Client: The site I want to bind mixes exposed aromatic and aliphatic side chains with acidic ones, across strands, loops and helix. How does a minibinder cover the greasy parts without burying charges that prefer water?

Consultant: That is the problem posed by this target, a HicB-like antitoxin domain-containing protein from Bacteroidota. All structures and binding outcomes here are computational estimates, and none has been measured.

Client: The target sequence is: MTITAIIEQGEDGWLVGQLKEFPAVIDQGKTVEELKQNLLAGLQFYLEVQADLTTQEYAGRTYTQESLVA

My starting binder is: RRRPYRLVEWLARRFGLSPEAYERVFALHALFTDPEGLDEETLEEIIENLESLLAGLDAGDFDLSPEDERTFREIVRVLLAKAQRALRAARQ

In silico complex, binder last:
Amino acid sequence: MTITAIIEQGEDGWLVGQLKEFPAVIDQGKTVEELKQNLLAGLQFYLEVQADLTTQEYAGRTYTQESLVA
Amino acid sequence: RRRPYRLVEWLARRFGLSPEAYERVFALHALFTDPEGLDEETLEEIIENLESLLAGLDAGDFDLSPEDERTFREIVRVLLAKAQRALRAARQ
């Protein structure tokens, strides 16, 4: 799976980025490298939030969990 | 303050925010720059603003397409979770 950053140059030289595959992940940086690092950290946090929301939908229900390794 | 405005400005432009809505989003800029340095009082205010944004989205206050509304809501939910986590850490 490829994760793609869409990057725009703002005024004053700052870059703003959004992940194409995860549109809610946005961040900024002064260099492309800094922005990519910020976006990757943001993606990890976004996935944590989504995982918590999914688990909350199972509140009060009986279920099991199994980890998948890619 | 000089550095964080780019994401807030991006949000305002991307979603066509009114001046009133822009002010609500502007209050969130600190989460984009230094969330670890925020004190409990500031985090509580930010959380109130984020909850107000979600309520406004539920009420249809932003006149967004369904796709834009979904994206904006997800952004706000992630920021709320970040602020809540930071607040719990500050209280320990």
């Amino acid at each position: 799976m490829t994760i793609t950053a869409i990057i725009e140059q703002g005024e004053d030289g700052w870059l703003v980025g959004q992940l194409k595959e995860f549109p809610a992940v946005i961040d900024q940086g002064k260099t492309v490298e800094e922005l990519k690092q910020n976006l990757l950290a943001g993606l990890q946090f976004y996935l944590e939030v989504q995982a918590d929301l999914t688990t909350q939908e199972y509140a009060g229900r009986t279920y099991t969990q199994e980890s998948l390794v890619a | 303050r000089r550095r964080p405005y780019r994401l807030v400005e991006w949000l305002a432009r991307r979603f066509g925010l009114s001046p009133e809505a822009y002010e609500r989003v502007f209050a969130l800029h600190a989460l984009f720059t230094d969330p670890e340095g925020l004190d409990e009082e500031t985090l509580e205010e930010i959380i109130e603003n984020l909850e107000s944004l979600l309520a406004g989205l539920d009420a249809g206050d932003f006149d967004l397409s369904p796709e834009d509304e979904r994206t904006f809501r997800e952004i706000v939910r992630v920021l709320l979770a970040k602020a809540q986590r930071a607040l719990r850490a500050a209280r320990q």

How do they meet?

Consultant: Binder helix 1 lies against the target's strands, around Trp14, Val16 and Ile26. Binder helix 4 runs from the target's Pro23 and Ala24 to its helical Phe45, Tyr46 and Val49. Each step changes the baseline, meaning the best design so far, and is compared with it.

Client: Start with R6F, W10Y and E74F. Arg6 pairs with target Asp12 and touches Trp14. Trp10 hydrogen-bonds to target Glu8 and covers Val16, Gln18 and Ile26, while Glu74 hydrogen-bonds to target Tyr46.

Consultant: The variant is predicted to bind far more weakly. It has no reliable placement, so its contacts are unknown. Replacing several polar partners at once may be too disruptive.

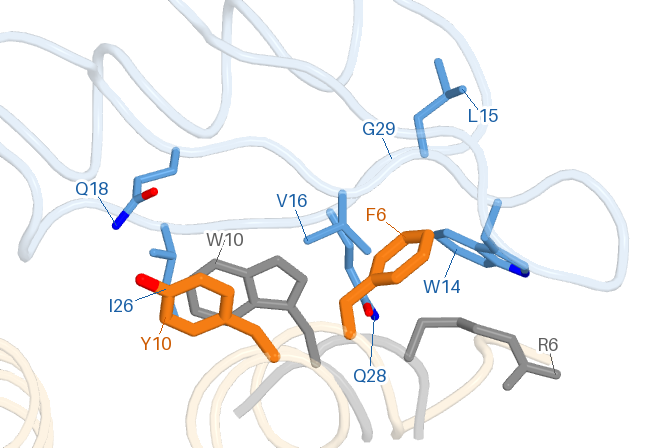
R6F and W10Y overlaid on the baseline pose near target Trp14, Val16 and Ile26, with old side chains gray, new ones orange and target residues blue. Only one of the repeated predictions is pictured each time, with dashes for its possible hydrogen bonds; the text counts only contacts that most of the models share.

Client: What about T71Y, E74N and R85K? Thr71 touches target Pro23, Glu74 bonds to target Tyr46, and Arg85 meets target Phe45 and Glu48.

Consultant: These are expected to hurt badly. Again no dependable pose emerges. Tyrosine might crowd the target's loop, or the shorter replacements might miss their partners.

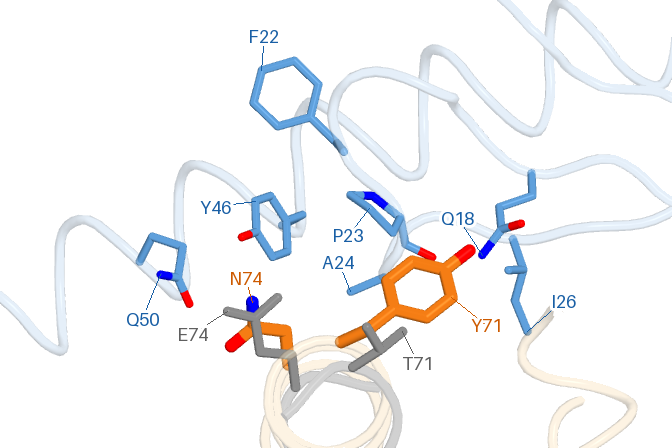
T71Y and E74N overlaid on the baseline pose near target Pro23, Ala24 and Tyr46.

Client: And L11W, E74K and V78T? Leu11 touches target Ile26, Glu74 has its bond to target Tyr46, and Val78 rests against target Phe45 and Tyr46.

Consultant: This design is also predicted to bind much more weakly, with its position unresolved. Added bulk, a reversed charge and a hydroxyl beside aromatic rings are all possible causes.

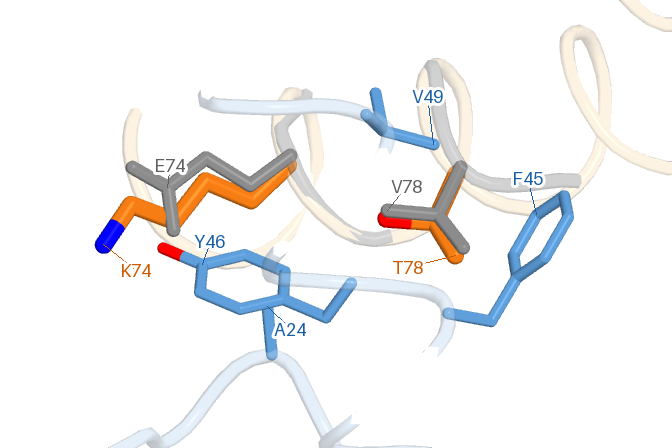
V78T and E74K overlaid on the baseline pose near target Phe45, Tyr46 and Val49.

Client: Take R3L with L11E. Arg3 lies against target Trp14, and Leu11 against target Ile26.

Consultant: The pair is expected to hurt. Leu3 finds no lasting contact. Glu11 still reaches target Ile26, but a carboxylate probably pays for shedding water beside that hydrocarbon. The baseline remains the starting design.

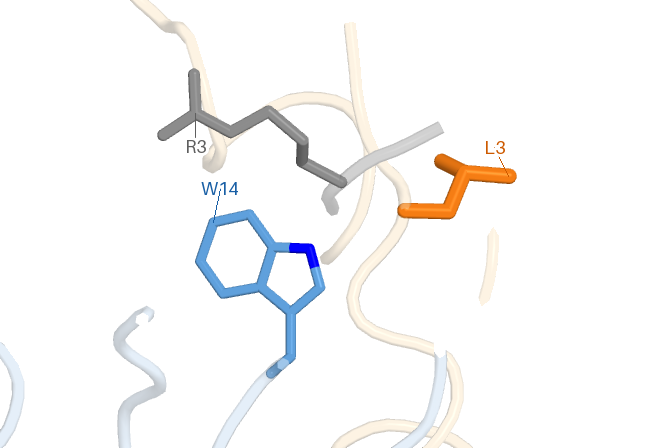
R3L beside target Trp14.

Client: How about A81V and A86V? Ala81 touches target Phe45 and Val49, while Ala86 has no regular target contact.

Consultant: Together they are predicted to bind more tightly, and both enter the baseline. Val81 touches target Val49, though no longer Phe45, and Val86 stays off the interface. A larger nonpolar group may fit Val49 more snugly, but the contacts alone don't explain the gain.

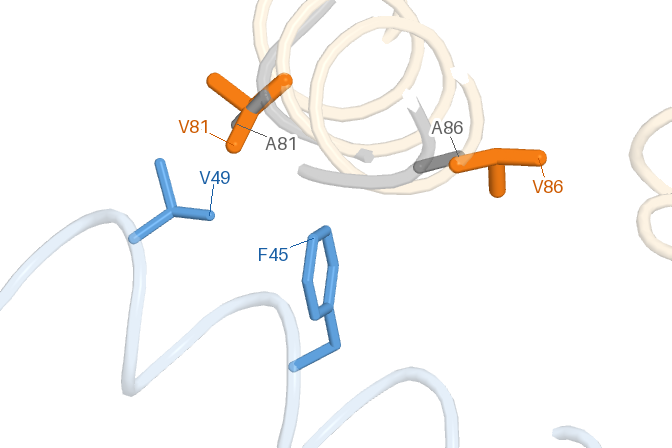
A81V and A86V with target Phe45 and Val49.

Client: Now T71L and I75W. Thr71 touches target Pro23, and Ile75 sits against target Ala24 and Ile26.

Consultant: Those are expected to hurt severely. Leu71 adds target Ala24, but Trp75 keeps only target Ile26, and binder Leu11 loses its own contact with Ile26. The large indole may be pushing the surfaces apart.

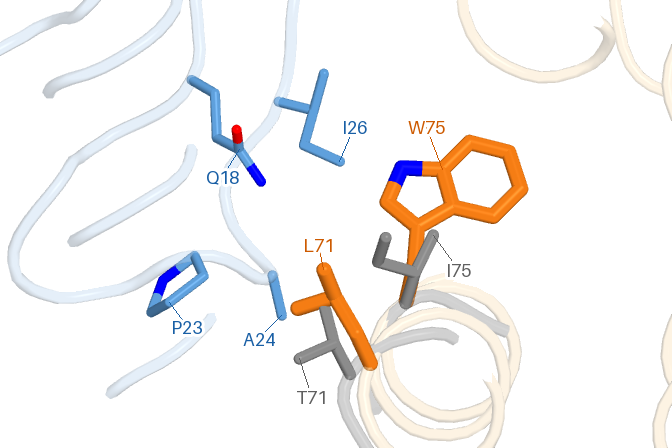
T71L and I75W near target Pro23, Ala24 and Ile26.

Client: What of F32N and K82Q? Phe32, in helix 2, grazes target Ile26, and Lys82 lies along target Phe45.

Consultant: This variant is predicted to bind more weakly. Asn32 is out of contact, while Gln82 still meets target Phe45. Losing a positive charge by that ring could matter, as could making a hydrophobic position polar.

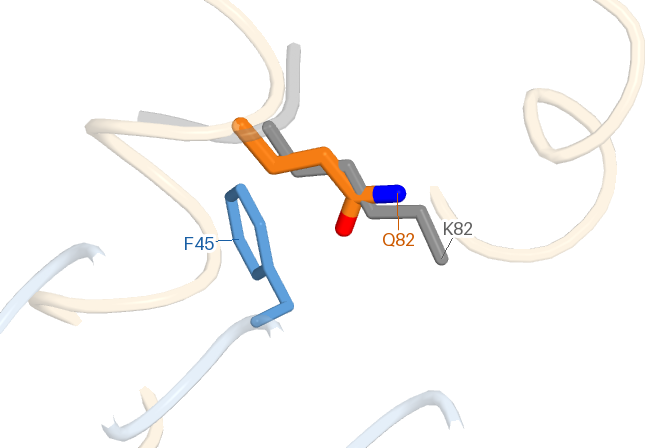
K82Q beside target Phe45.

Client: Consider L11I and R77Q. Leu11 touches target Ile26, and Arg77 just brushes target Leu53.

Consultant: They are expected to help, and both are carried forward. Ile11 keeps target Ile26, and Gln77 lightly meets target Gln50 and Leu53. Binder Thr71 gains target Ala24, and binder Glu74 now nestles against target Tyr46. Helix 4 seems to seat better, though neither change can be credited alone.

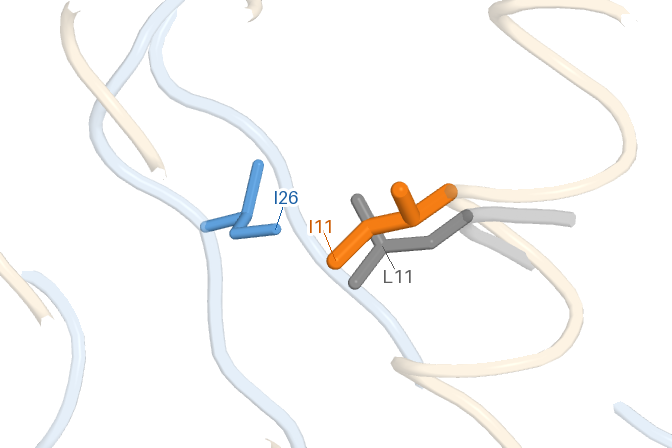
L11I beside target Ile26.

Client: Suppose we make Q77L and K82V. Gln77 skims target Gln50 and Leu53, and Lys82 touches target Phe45.

Consultant: The result is predicted to bind more weakly. Leu77 only grazes target Leu53, Val82 retains target Phe45, and binder Ile75 loses target Ile26. The extra hydrophobicity apparently finds no new surface to cover.

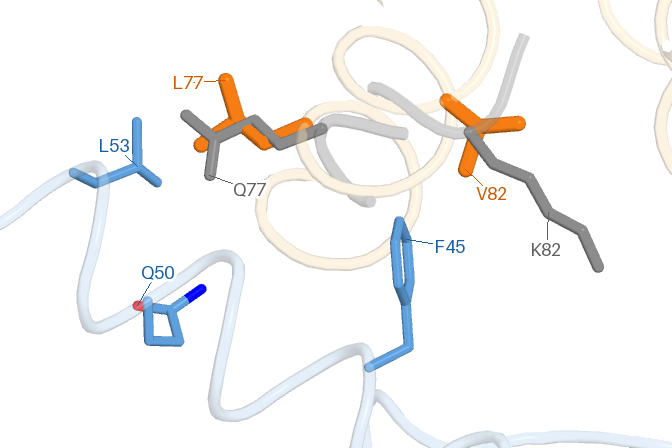
K82V and Q77L near target Phe45, Gln50 and Leu53.

Client: And F32M with K82R? Phe32 now touches target Asp27, and Lys82 still lies on target Phe45.

Consultant: Predicted binding is about the same, so the baseline stands. Arg82 keeps target Phe45, perhaps because it is long and positive like lysine. Met32 makes no stable contact, binder Trp10 loses its bond to target Glu8, and binder Ile75 loses target Ile26, at little apparent net cost.

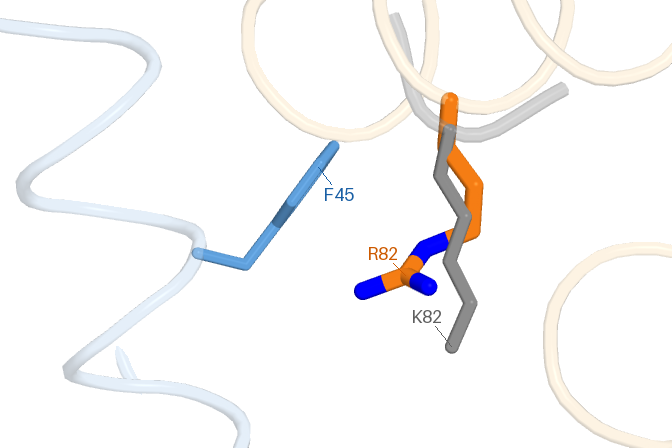
K82R beside target Phe45.

Client: What about R6I and E74P? In this baseline Arg6 only rests against target Asp12, while Glu74 both touches and hydrogen-bonds to target Tyr46.

Consultant: The combination is expected to hurt. Ile6 reaches target Trp14, Val16 and Gln28, but Pro74 trades target Tyr46 for Ala24, which binder Thr71 loses. Proline cannot make that hydrogen bond and may distort helix 4.

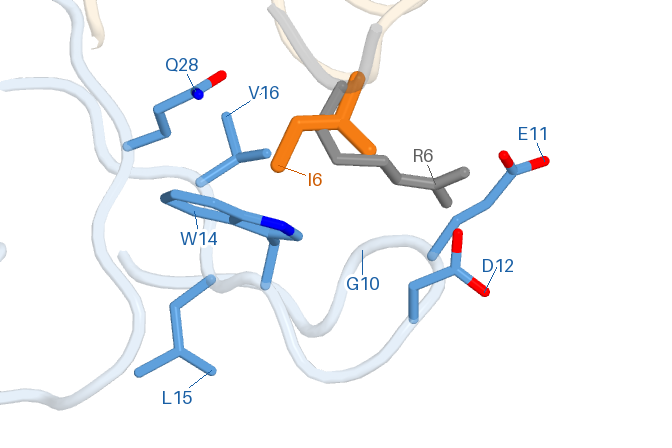
R6I near target Asp12, Trp14, Val16 and Gln28.

Client: Try R6K, R13L and I75V. Arg6 touches target Asp12, Arg13 has no consistent partner, and Ile75 meets target Ala24 and Ile26.

Consultant: That design is predicted to bind more weakly. Lys6 turns toward target Gly10 and forms a salt bridge with Glu11, while Leu13 stays uninvolved. Val75 keeps target Ala24, but both it and binder Ile11 lose target Ile26. An exposed ion pair probably cannot repay that lost cover.

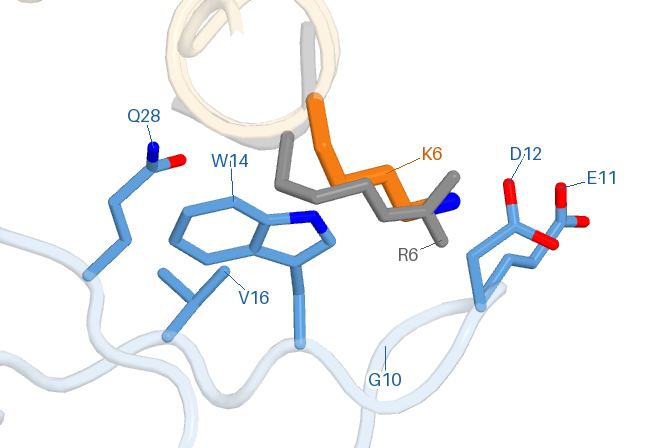
R6K near target Gly10, Glu11 and Asp12.

Client: Now R6I, Q77R and R85V. Arg6 touches target Asp12, and Gln77 brushes target Gln50 and Leu53. Arg85 lies on target Phe45 and pairs with Glu48 and Asp52.

Consultant: These are expected to hurt. Ile6 again reaches target Trp14, Val16 and Gln28, Arg77 meets target Leu53, and binder Arg3 gains target Trp14. However, Val85 loses its partners, binder Thr71, Ile75 and Val78 each shed some contact, and binder Glu9 nears the like-charged target Glu11. A loosened helix 4 may be the main cost.

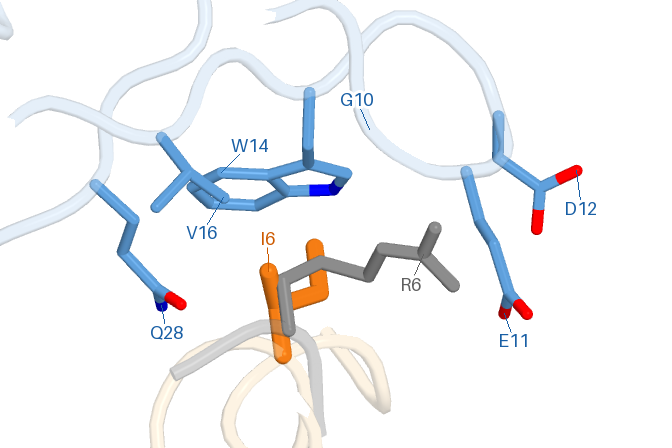
R6I with target Trp14, Val16 and Gln28.

Client: How do E74G and K82S fare? Glu74 bonds to target Tyr46, and Lys82 covers target Phe45.

Consultant: The variant is predicted to bind more weakly. Gly74 only skims target Ala24 and Tyr46, while Ser82 still touches target Phe45. Binder Gln77 gains a hydrogen bond to target Gln50, but Thr71 loses target Ala24 and Arg85 loses target Asp52. Such small residues probably cover the rings poorly and favor a helix less.

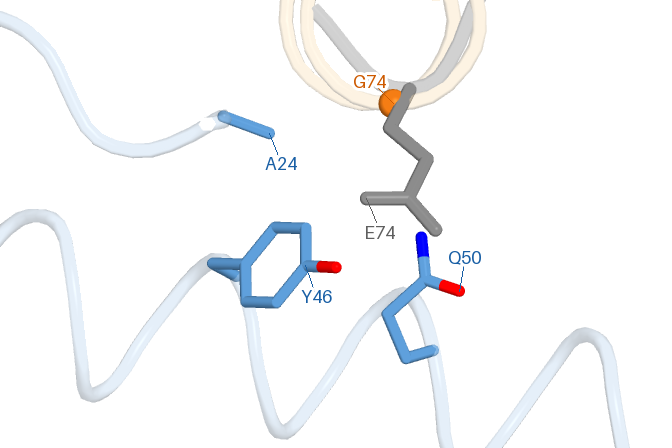
E74G near target Ala24, Tyr46 and Gln50.

Client: And E74G with V78L? Glu74 holds target Tyr46, and Val78 sits among target Phe45, Tyr46 and Val49.

Consultant: This too is expected to hurt. Leu78 keeps the same neighbors, but Gly74 merely grazes target Ala24, which binder Thr71 loses. The missing bond to target Tyr46 is a shared suspect with the previous step.

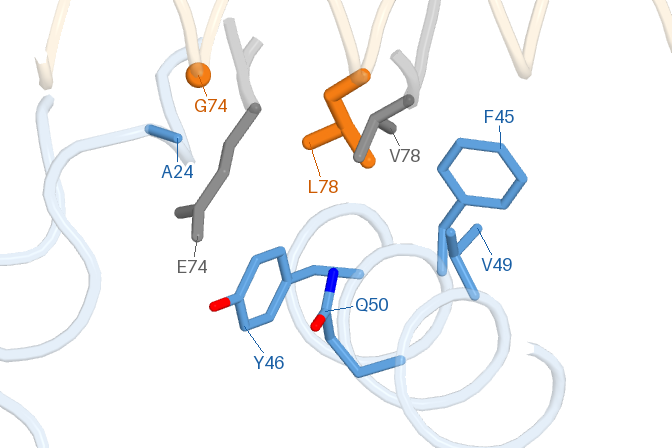
V78L and E74G near target Ala24, Phe45, Tyr46 and Val49.

Client: What about I75V and V78I? Ile75 touches target Ala24 and Ile26, and Val78 touches target Phe45, Tyr46 and Val49.

Consultant: The swap is predicted to bind more weakly. Val75 and binder Leu7 lose target Ile26, and Ile78 loses target Val49. The overall composition is unchanged, so side-chain shape seems to matter here.

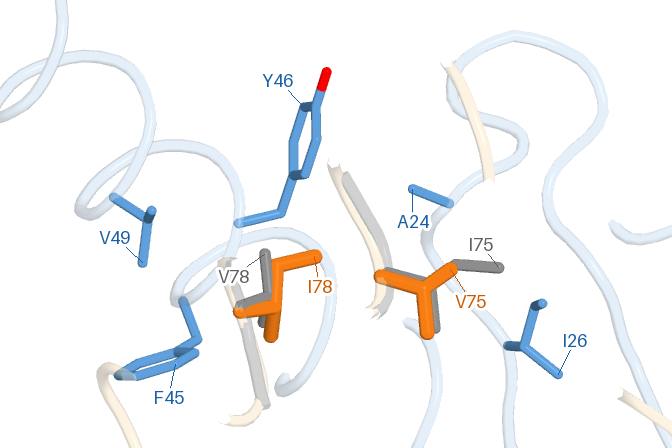
V78I and I75V near target Ala24, Ile26, Phe45 and Val49.

Client: Take L7M, R13N and R85N. Leu7 lies across target Ile26, Asp27 and Gln28, and Arg13 is free. Arg85 meets target Phe45, Glu48 and Asp52.

Consultant: They are expected to make little difference, and the baseline is unchanged. Met7 adds target Val16, Asn13 stays free, and Asn85 only brushes target Phe45. Either methionine offsets the lost salt bridges, or those bridges contribute little.

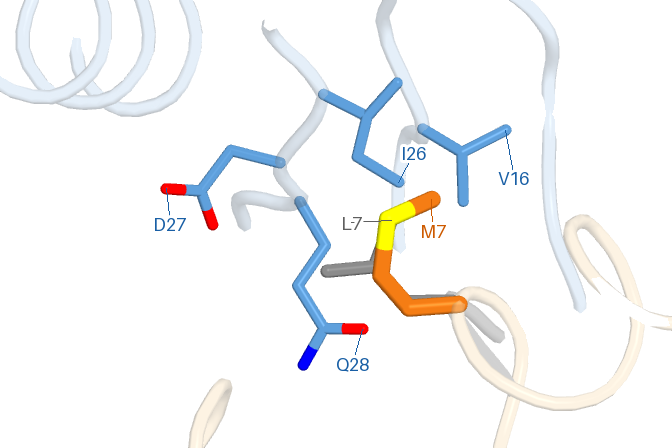
L7M near target Val16, Ile26, Asp27 and Gln28.

Client: What of R6I, A30G and E74Q? Arg6 touches target Asp12, Ala30 in helix 2 is off the interface, and Glu74 bonds to target Tyr46.

Consultant: This design is predicted to bind more tightly and becomes the baseline. Ile6 covers target Trp14 and Val16, while Gln74 keeps both its contact and its bond with target Tyr46. Gly30 remains away from the target, and binder Ile75 loses target Ile26. Isoleucine plausibly suits that nonpolar patch, and glutamine bonds without burying a charge. R6I was also in two losing variants, so its companions evidently matter.

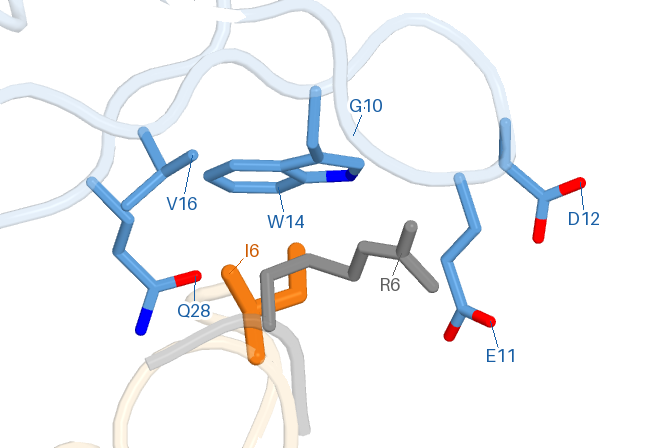
R6I beside target Trp14 and Val16.

Client: And R3E, I6R and L7M? Arg3 pairs with target Asp12, touches Trp14 and makes a backbone hydrogen bond to Gln28. Ile6 covers target Trp14 and Val16, and Leu7 spans target Ile26, Asp27 and Gln28.

Consultant: These are expected to hurt. Glu3 keeps only target Trp14. Arg6 touches target Trp14 and Glu11, bonding to the latter's backbone, but leaves Val16. Met7 reaches target Val16 and bonds through the backbone to Gln28, and binder Ile75 regains target Ile26. Placing an acid near target Asp12 is a likely cost.

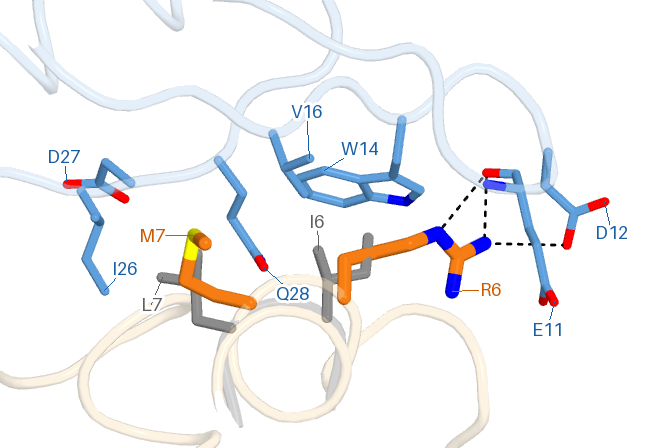
I6R and L7M near target Glu11, Trp14, Val16 and Ile26.

Client: Which design comes out best?

Consultant: The one carrying R6I, L11I, A30G, E74Q, R77Q, A81V and A86V. It is predicted to bind far more tightly than the start, with a confidently modelled interface.

Its sequence is: RRRPYILVEWIARRFGLSPEAYERVFALHGLFTDPEGLDEETLEEIIENLESLLAGLDAGDFDLSPEDERTFRQIVQVLLVKAQRVLRAARQ

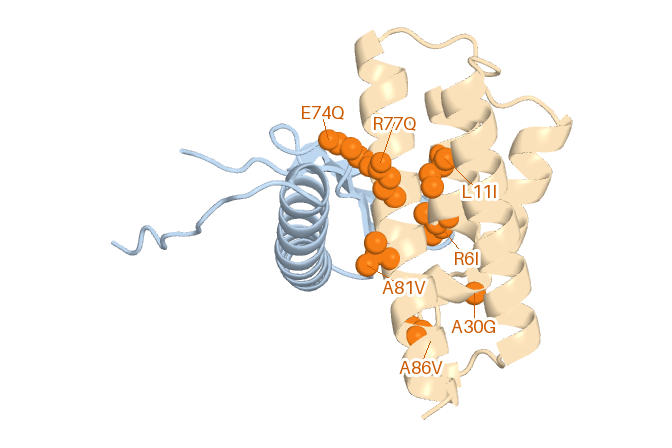
The final complex, with the target pale blue, the binder pale orange and side chains that differ from the start as orange spheres.

Client: So what does this target want from a binder?

Consultant: The predictions favor closely fitted nonpolar side chains with polar partners around them, although the changes came in groups and single preferences are inferences.

On the target's strands, they favor binder Ile6, Leu7, Trp10 and Ile11 covering Trp14, Val16 and Ile26, with Trp10 also bonding to Glu8. Binder Arg2 and Arg3 supply positive charge for target Asp27 and Asp12.

Along helix 4, they favor compact Thr71 and Ile75 by the target's Pro23 and Ala24, and valines at 78 and 81 against target Phe45 and Val49. Position 74 appears to need a long hydrogen-bonding side chain for target Tyr46, and position 82 a long positive one over target Phe45. Binder Arg85 complements target Glu48 and Asp52, but may be replaceable.

The predictions argue against large aromatics at binder positions 11, 71 and 75, acids at 3 and 11, glycine or proline at 74, and shortening Ile75.